The binder covers a largely hydrophobic, mostly helical surface on its target, a bacterial anti-sigma factor antagonist. It is a 68-residue minibinder that meets this surface with two helices and nearby loops. All structures and binding effects here are computed rather than measured, and may be mistaken.

Target sequence: MSNFSVHSRAAHSAHDVAVHVLDLEGELDAHTASDLEAAFEQCRAEDHHHIIVNGADLDYISSAGLGVFMAYVEDVREAGGDIKIANLKPKVYNVFDLLGFPMLFDIEDTEEEALARFEENAEDAPEPSDAPGENRIA

Starting binder: MSKDEYLEAFAKNLKIVIKDYLKYGEDSKYSKEFREEFFGLGVILYKRWPKYFQDEVVSNFLEYLISQ

Backbone model:
């Protein structure tokens, strides 16, 4: 049995944007893909739409593992969020890159950089309250 | 980029790799490791979003892999 686990934690960007982090450990393949699916389903159930997948301890990924990212990204984005990926080891990053995943996902060297990408997305936040500079009431 | 744009590009590239492999087999210019990952993801994506993989060369090859 492949060794794989997902640990869930909260994080906040410098501008206090709430982000949920999934720390991956071990080998993500056809036998363990369901564990990542369950983690994404839990995020959906708890309304976590700003997700970072932290690959610092991810040792291996197969096409089945990559398929899970593809299966969930649209639902997360439709909810107003994103799935961003950080800290991939070089060998794992090469599998993502080989299959063109940087065209679809933000893949950053560090979690801090991925957090900052959510701040850029927050630039599209609802129109700020803007009182006219002119006094119409007085 | 969108999922749609990714899948369209993936399918175009998949056709190229499939045709090279059908012609050259293990003498393909694409390594075995690359081909196995690319074809493996191709099968997974084909099963879920078949409309992007309707080219006859691509769909026939992916159906062959599924039947293995």
């Amino acid at each position: 049995m492949s060794n794989f686990s997902v640990h869930s934690r909260a994080a906040h960007s410098a501008h206090d944007v709430a982000v949920h982090v999934l720390d991956l450990e071990g080998e993500l393949d056809a036998h363990t893909a369901s564990d990542l699916e369950a983690a994404f389903e839990q995020c959906r159930a708890e309304d976590h739409h700003h997700i970072i997948v932290n690959g610092a301890d991810l040792d291996y990924i197969s096409s089945a593992g990559l398929g899970v990212f593809m299966a969930y990204v649209e639902d997360v984005r439709e909810a107003g969020g994103d799935i961003k990926i950080a800290n991939l080891k070089p060998k794992v990053y090469n599998v993502f890159d080989l299959l063109g995943f940087p065209m679809l996902f933000d893949i950053e060297d560090t979690e801090e950089e991925a957090l900052a990408r959510f701040e850029e997305n927050a630039e599209d936040a609802p129109e700020p309250s803007d009182a006219p500079g002119e006094n119409r009431i007085a | 980029m969108s999922k749609d744009e990714y899948l369209e590009a993936f399918a175009k590239n998949l056709k190229i790799v499939i045709k090279d492999y059908l012609k050259y087999g293990e003498d393909s210019k694409y390594s075995k490791e690359f081909r196995e990952e690319f074809f493996g993801l191709g099968v997974i994506l084909y099963k879920r979003w078949p409309k992007y993989f309707q080219d006859e060369v691509v769909s026939n090859f992916l159906e062959y892999l599924i039947s293995q």

## Step 1: K3V

Binder Lys3, in the first helix, lies against target Glu74 and forms a salt bridge with it. Judge the K3V variant: does predicted binding drop?

Result: No, it climbs, and K3V is kept. Val3 still touches Glu74, suggesting that a compact contact serves better here than the charge pair.

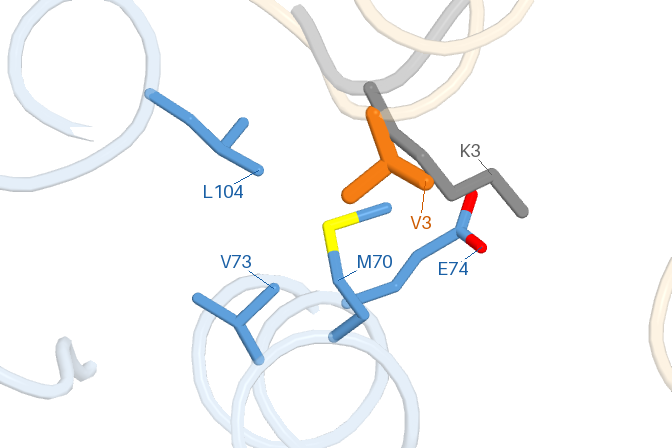
K3V near target Met70, Val73 and Glu74, with the old side chain gray, the new one orange and target residues blue. Throughout, dashed lines are the polar contacts of just the one model drawn; the text goes by what most predictions agree on, which may be fewer bonds.

## Step 2: W49F

Binder Trp49, in a loop, rests on target Met70 and Ala71. Is W49F predicted to bind more strongly or weakly than the best design so far?

Result: Neither, it is about on par, and Trp49 stays. Phe49 reaches only Met70, so the Ala71 contact seems dispensable.

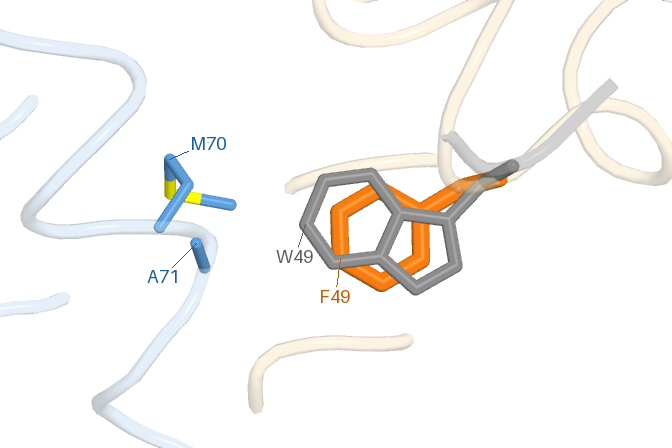
W49F beside target Met70 and Ala71.

## Step 3: L41V

Binder Leu41, in the second helix, touches target Ser63 and Leu99, and its backbone hydrogen-bonds to Ser63. How does L41V change predicted affinity?

Result: It probably lowers it sharply. The variant cannot be placed reliably on the target. Valine may be too short for the space, and it suits helices less well.

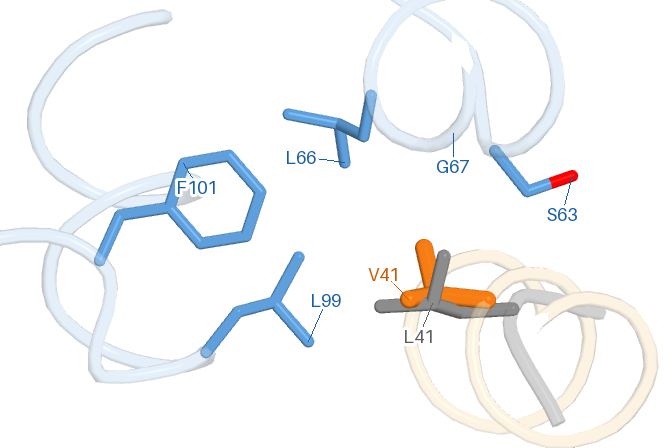
L41V among target Ser63, Leu66 and Leu99.

## Step 4: L7A

Binder Leu7, in the first helix, sits against target Met70. Does predicted binding drop with L7A?

Result: Yes, it drops. Ala7 has no lasting contact, binder Leu41 stops packing against target Ser63, and binder Asp4 nears the like-charged target Glu74. Losing hydrophobic cover over Met70 is a likely cause.

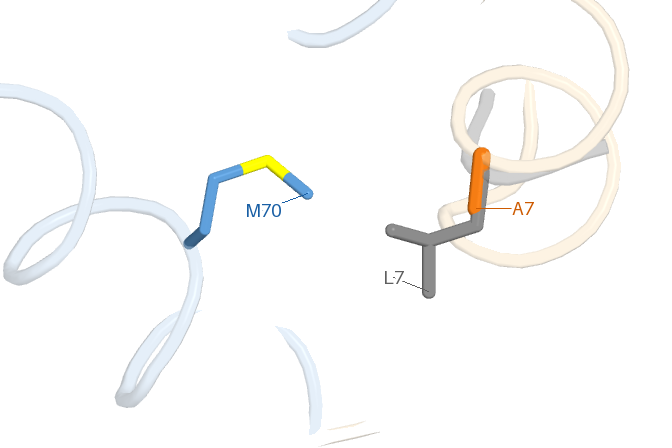
L7A beside target Met70.

## Step 5: L41Q

L41Q puts a polar amide where binder Leu41 meets target Ser63 and Leu99. Is the modelled binding stronger or weaker than in the best design so far?

Result: Much weaker. Gln41 keeps the same contacts, though binder Glu37 loses a hydrogen bond to target Ser63. Burying an amide beside Leu99 is probably costly.

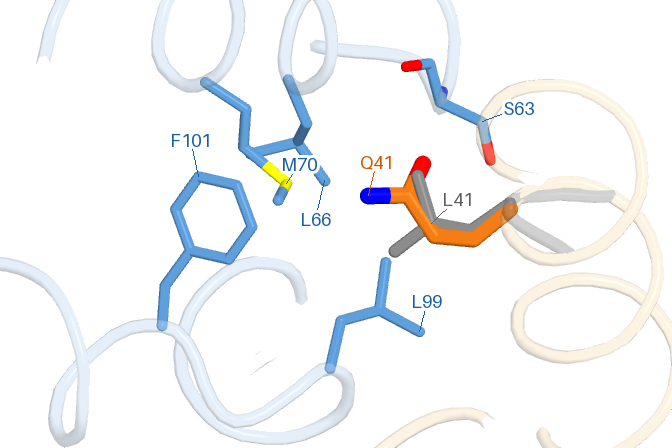
L41Q near target Ser63 and Leu99, with the old binder laid onto the new pose.

## Step 6: L45M

Binder Leu45, in the second helix, leans on target Met70. How does L45M change predicted affinity?

Result: It probably leaves it unchanged, and Leu45 stays. Met45 makes the same contact, so either hydrophobic side chain appears adequate.

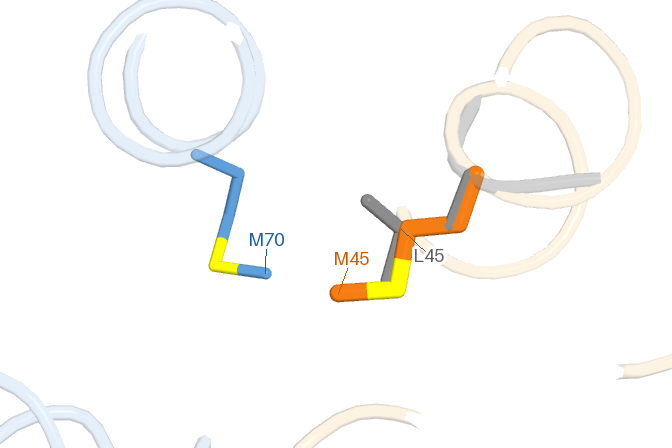
L45M beside target Met70, with the old binder overlaid on the new pose.

## Step 7: L41Y

L41Y brings an aromatic ring to where binder Leu41 touches target Ser63 and Leu99. Judge this variant: does computed binding drop?

Result: Yes, it drops. Tyr41 also reaches target Leu66 but loses the backbone hydrogen bond, and binder Tyr6 leaves target Phe101. The ring may crowd its neighbours.

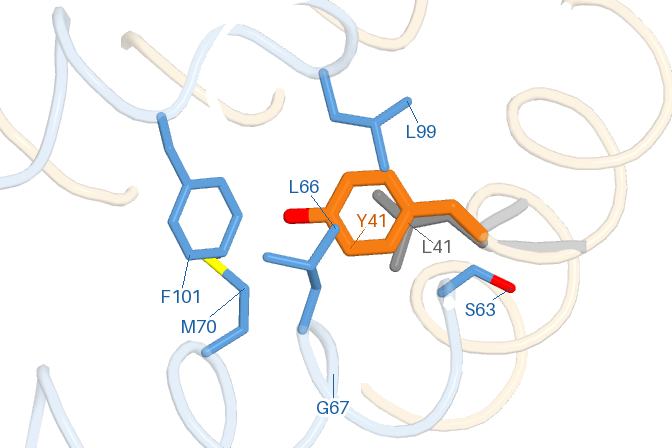
L41Y among target Ser63, Leu66, Leu99 and Phe101.

## Step 8: F34L

Binder Phe34, in the second helix, contacts target Leu98. Is F34L expected to be a stronger or weaker binder than the best design so far?

Result: Neither, and Phe34 stays. Leu34 still meets Leu98, while binder Tyr6 picks up target Met103. That contact with Leu98 apparently needs no ring.

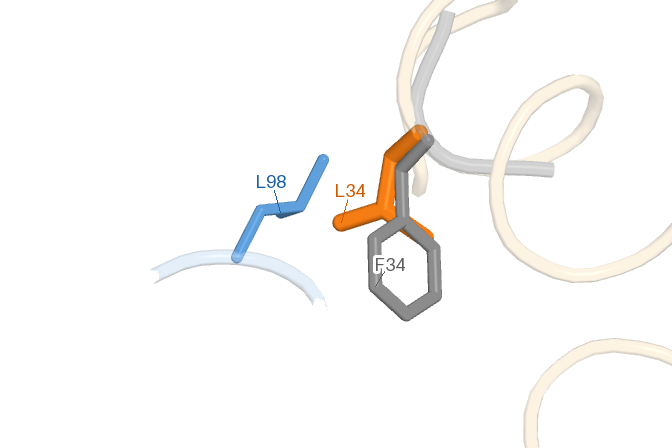
F34L beside target Leu98.

## Step 9: F38I

Binder Phe38, in the second helix, lies against target Leu99. How does F38I change predicted affinity?

Result: It probably raises it greatly, and F38I joins K3V. Ile38 instead touches Ile137 in the target's C-terminal tail. Binder Met1 gains target Pro128 and binder Lys12 forms a salt bridge with target Asp130, while binder Glu37 loses hydrogen bonds to target Ser63. The smaller side chain may let the tail settle against the binder.

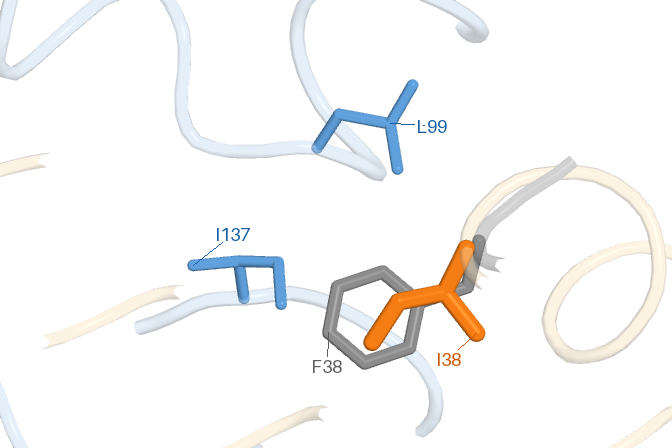
F38I near target Leu99 and Ile137, with the old binder laid onto the new pose.

## Step 10: E37K

Binder Glu37, in the second helix, now rests on target Leu99. Judge the charge reversal E37K: does predicted binding drop?

Result: No, it holds steady, and the substitution is not kept. Lys37 touches target Val95 and Leu99, and its backbone bonds to Ser63. Binder Asn13 and Glu33 lose hydrogen bonds to the target, perhaps cancelling those gains.

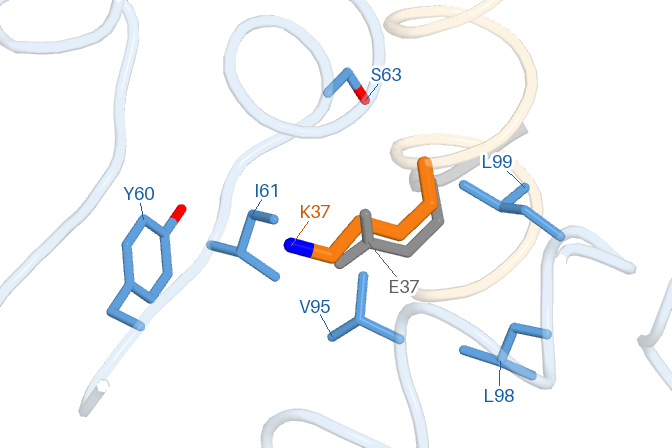
E37K among target Ser63, Val95 and Leu99.

## Step 11: Y30L

Binder Tyr30, in a loop, touches Pro132 in the target's tail. Is Y30L predicted to bind more strongly or weakly than the best design so far?

Result: Far more weakly. Leu30 has no stable contact, and the binder also loses contacts with target Pro128, Asp130 and Ile137, despite gains at Ser63, Leu98 and Leu99. Aromatic rings stack well on proline, so Tyr30 may hold the tail in place.

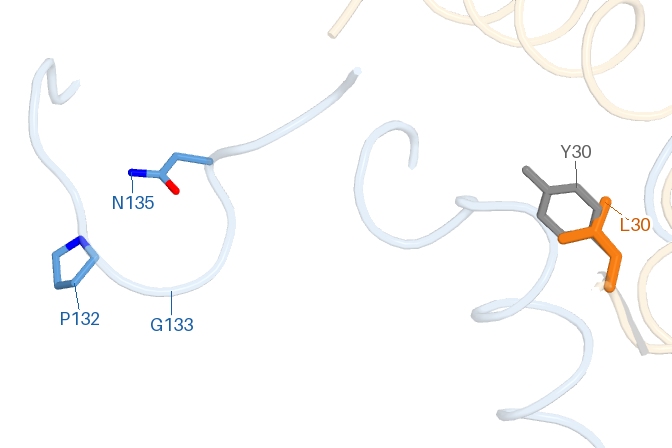
Y30L near target Pro132, Gly133 and Asn135.

## Step 12: Y30I

Y30I swaps binder Tyr30, which meets target Pro132, for a beta-branched residue. How does this change computed affinity?

Result: It probably lowers it. Ile30 finds no steady partner, and contacts with target Arg77, Pro128 and Asp130 are lost elsewhere. Hydrophobicity alone seems unable to replace the tyrosine.

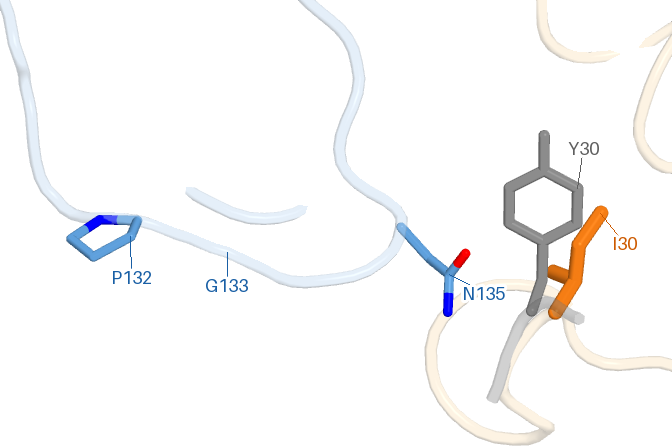
Y30I near target Pro132, Gly133 and Asn135.

## Step 13: L41M

L41M sets a longer, flexible side chain where binder Leu41 contacts target Ser63 and Leu99. Does predicted binding drop?

Result: Yes, it drops. Met41 keeps those contacts and adds target Leu66 and Phe101, while binder Glu33 loses target Asn94 and Leu98. The contacts give no clear explanation, though immobilising methionine may carry a cost.

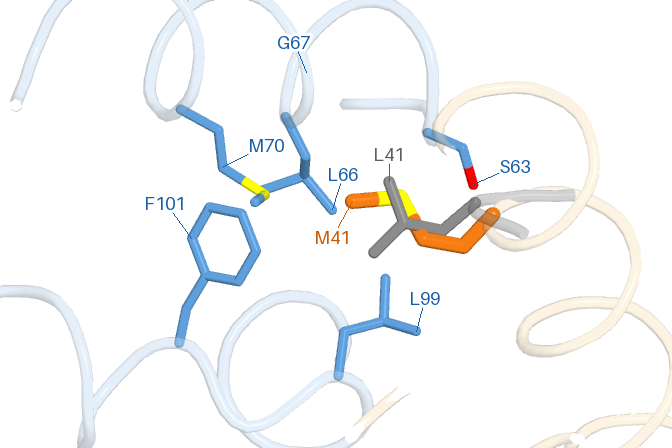
L41M among target Ser63, Leu66, Leu99 and Phe101.

## Step 14: E37Y

Binder Glu37 touches only target Leu99. Is E37Y modelled as a stronger or weaker binder than the best design so far?

Result: Stronger, and E37Y joins K3V/F38I. Tyr37 lies against target Ser62, Leu66, Val95 and Leu99, hydrogen-bonds to the Ile61 backbone, and bonds to Ser63 through its own backbone. A ring with a polar tip likely suits this hydrophobic patch edged by backbone, outweighing the lost salt bridge to target Asp130 and hydrogen bond to Asn94.

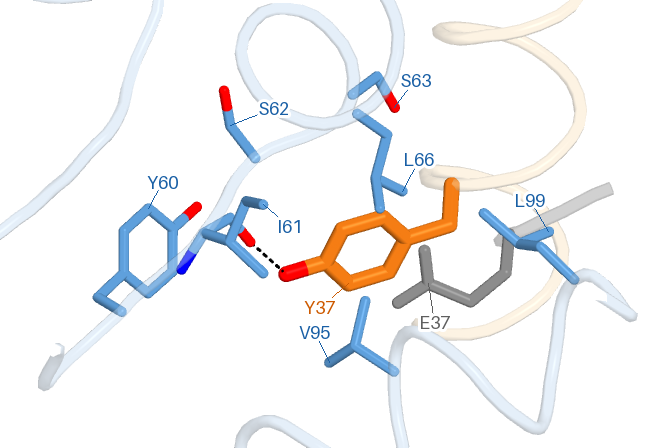
E37Y among target Ile61, Ser62, Leu66, Val95 and Leu99.

## Step 15: L7E

L7E places a negative charge where binder Leu7 covers target Met70. How does it change predicted affinity?

Result: It probably lowers it severely. No dependable bound structure emerges. A carboxylate is presumably a poor partner for the nonpolar methionine.

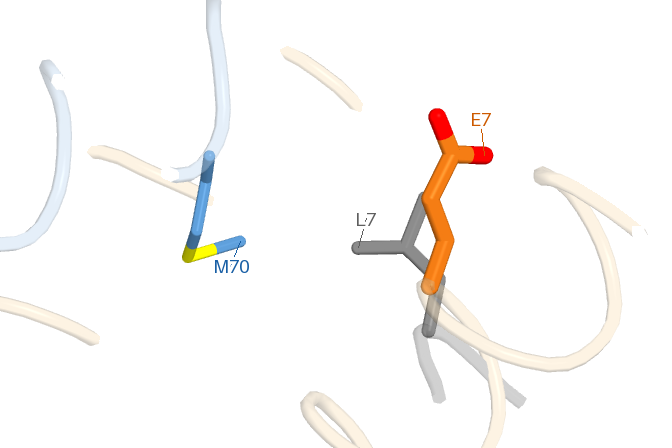
L7E beside target Met70.

## Step 16: W49I

Binder Trp49 now touches only target Met70. Judge the W49I variant: does modelled binding drop?

Result: No, it holds steady, and Trp49 stays. Ile49 makes no persistent contact, while binder Glu33 gains target Leu98. This loop position seems to contribute little.

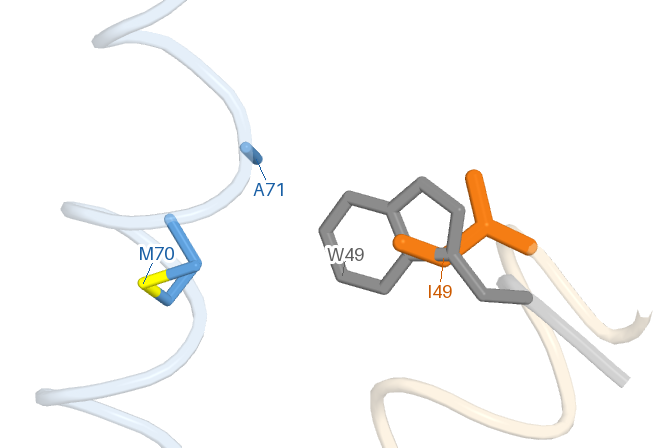
W49I beside target Met70 and Ala71.

## Step 17: L41F

Binder Leu41 now nestles against target Leu66, Leu99 and Phe101, its backbone still bonded to Ser63. Is L41F predicted to be stronger or weaker than the best design so far?

Result: Weaker. Phe41 adds packing with target Ser63 and Met70, but binder Tyr37 loses target Leu99. As with L41Y, the ring may displace a neighbour.

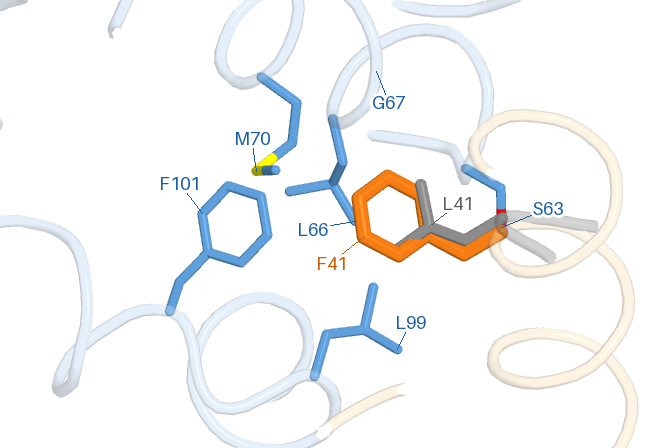
L41F among target Leu66, Met70, Leu99 and Phe101.

## Step 18: L7M

L7M replaces binder Leu7, against target Met70, with a nonpolar residue of similar size. How does it change expected affinity?

Result: It probably leaves it unchanged, and Leu7 stays. Met7 only grazes Met70, and binder Trp49 regains target Ala71. Unlike alanine or glutamate, methionine may preserve enough hydrophobic bulk.

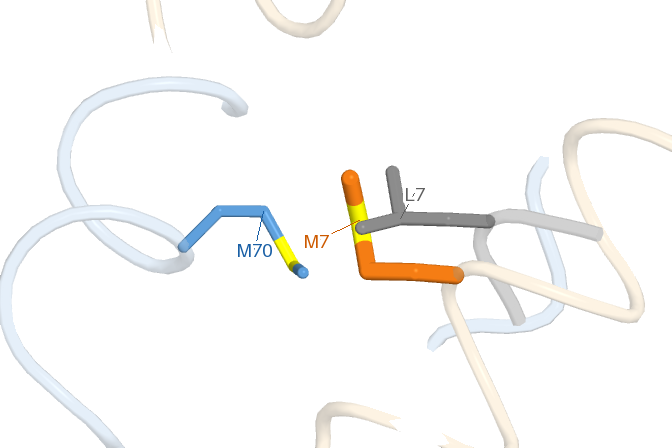
L7M beside target Met70.

## Step 19: I44L

Binder Ile44, in the second helix, covers target Ser63 and Ala64. Does predicted binding drop with I44L?

Result: No, it holds steady, and Ile44 stays. Leu44 touches only Ala64, suggesting that exact shape matters little over these small residues.

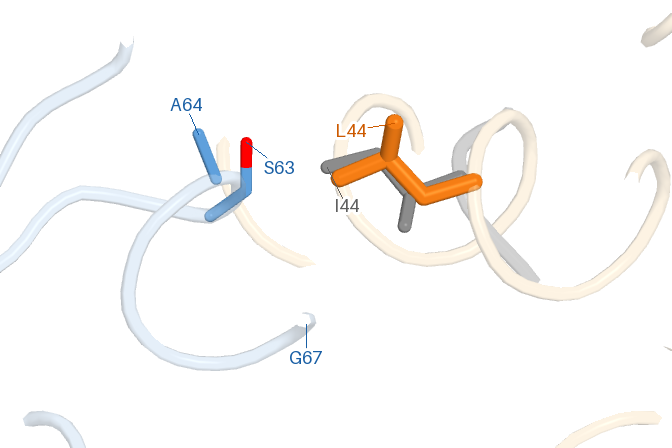
I44L near target Ser63, Ala64 and Gly67.

## The best design and what the target favors

The best design overall is K3V/E37Y/F38I, which has a confidently modelled interface and is predicted to bind far better than the start.

Final binder: MSVDEYLEAFAKNLKIVIKDYLKYGEDSKYSKEFREYIFGLGVILYKRWPKYFQDEVVSNFLEYLISQ

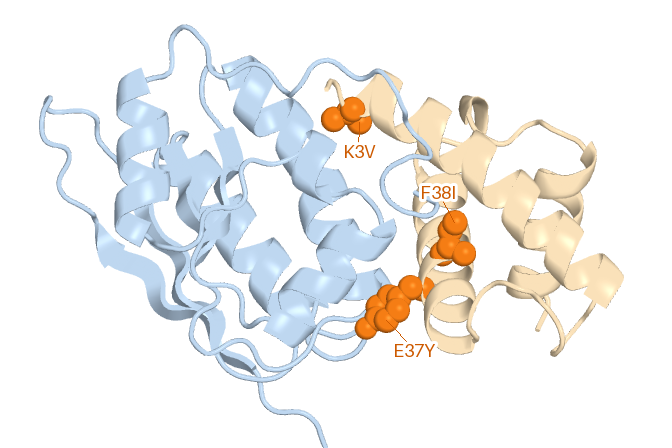
The final complex, with the target pale blue, the binder pale orange and the K3V/E37Y/F38I side chains as orange spheres.

The predictions favor a close hydrophobic fit to target Leu66, Leu99 and Phe101. Leucine does best at binder position 41, where shorter, polar, longer and aromatic replacements all fare worse, even when they add contacts. Nearby, tyrosine at 37 combines packing with a hydrogen bond to the target's backbone.

Toward the target's tail, the predictions favor isoleucine over phenylalanine at binder position 38, and tyrosine over leucine or isoleucine at 30, although Tyr30 is not among the final modelled contacts. Over target Met70 they favor a sizeable nonpolar residue at binder position 7, and beside target Glu74, valine over lysine at 3. Binder Met1, Tyr6, Asn13 and Arg48 also make contacts but are untested, while positions 34, 44, 45 and 49 tolerate the hydrophobic substitutions tried. The changes the predictions most disfavor are valine or glutamine at 41, glutamate at 7 and leucine at 30.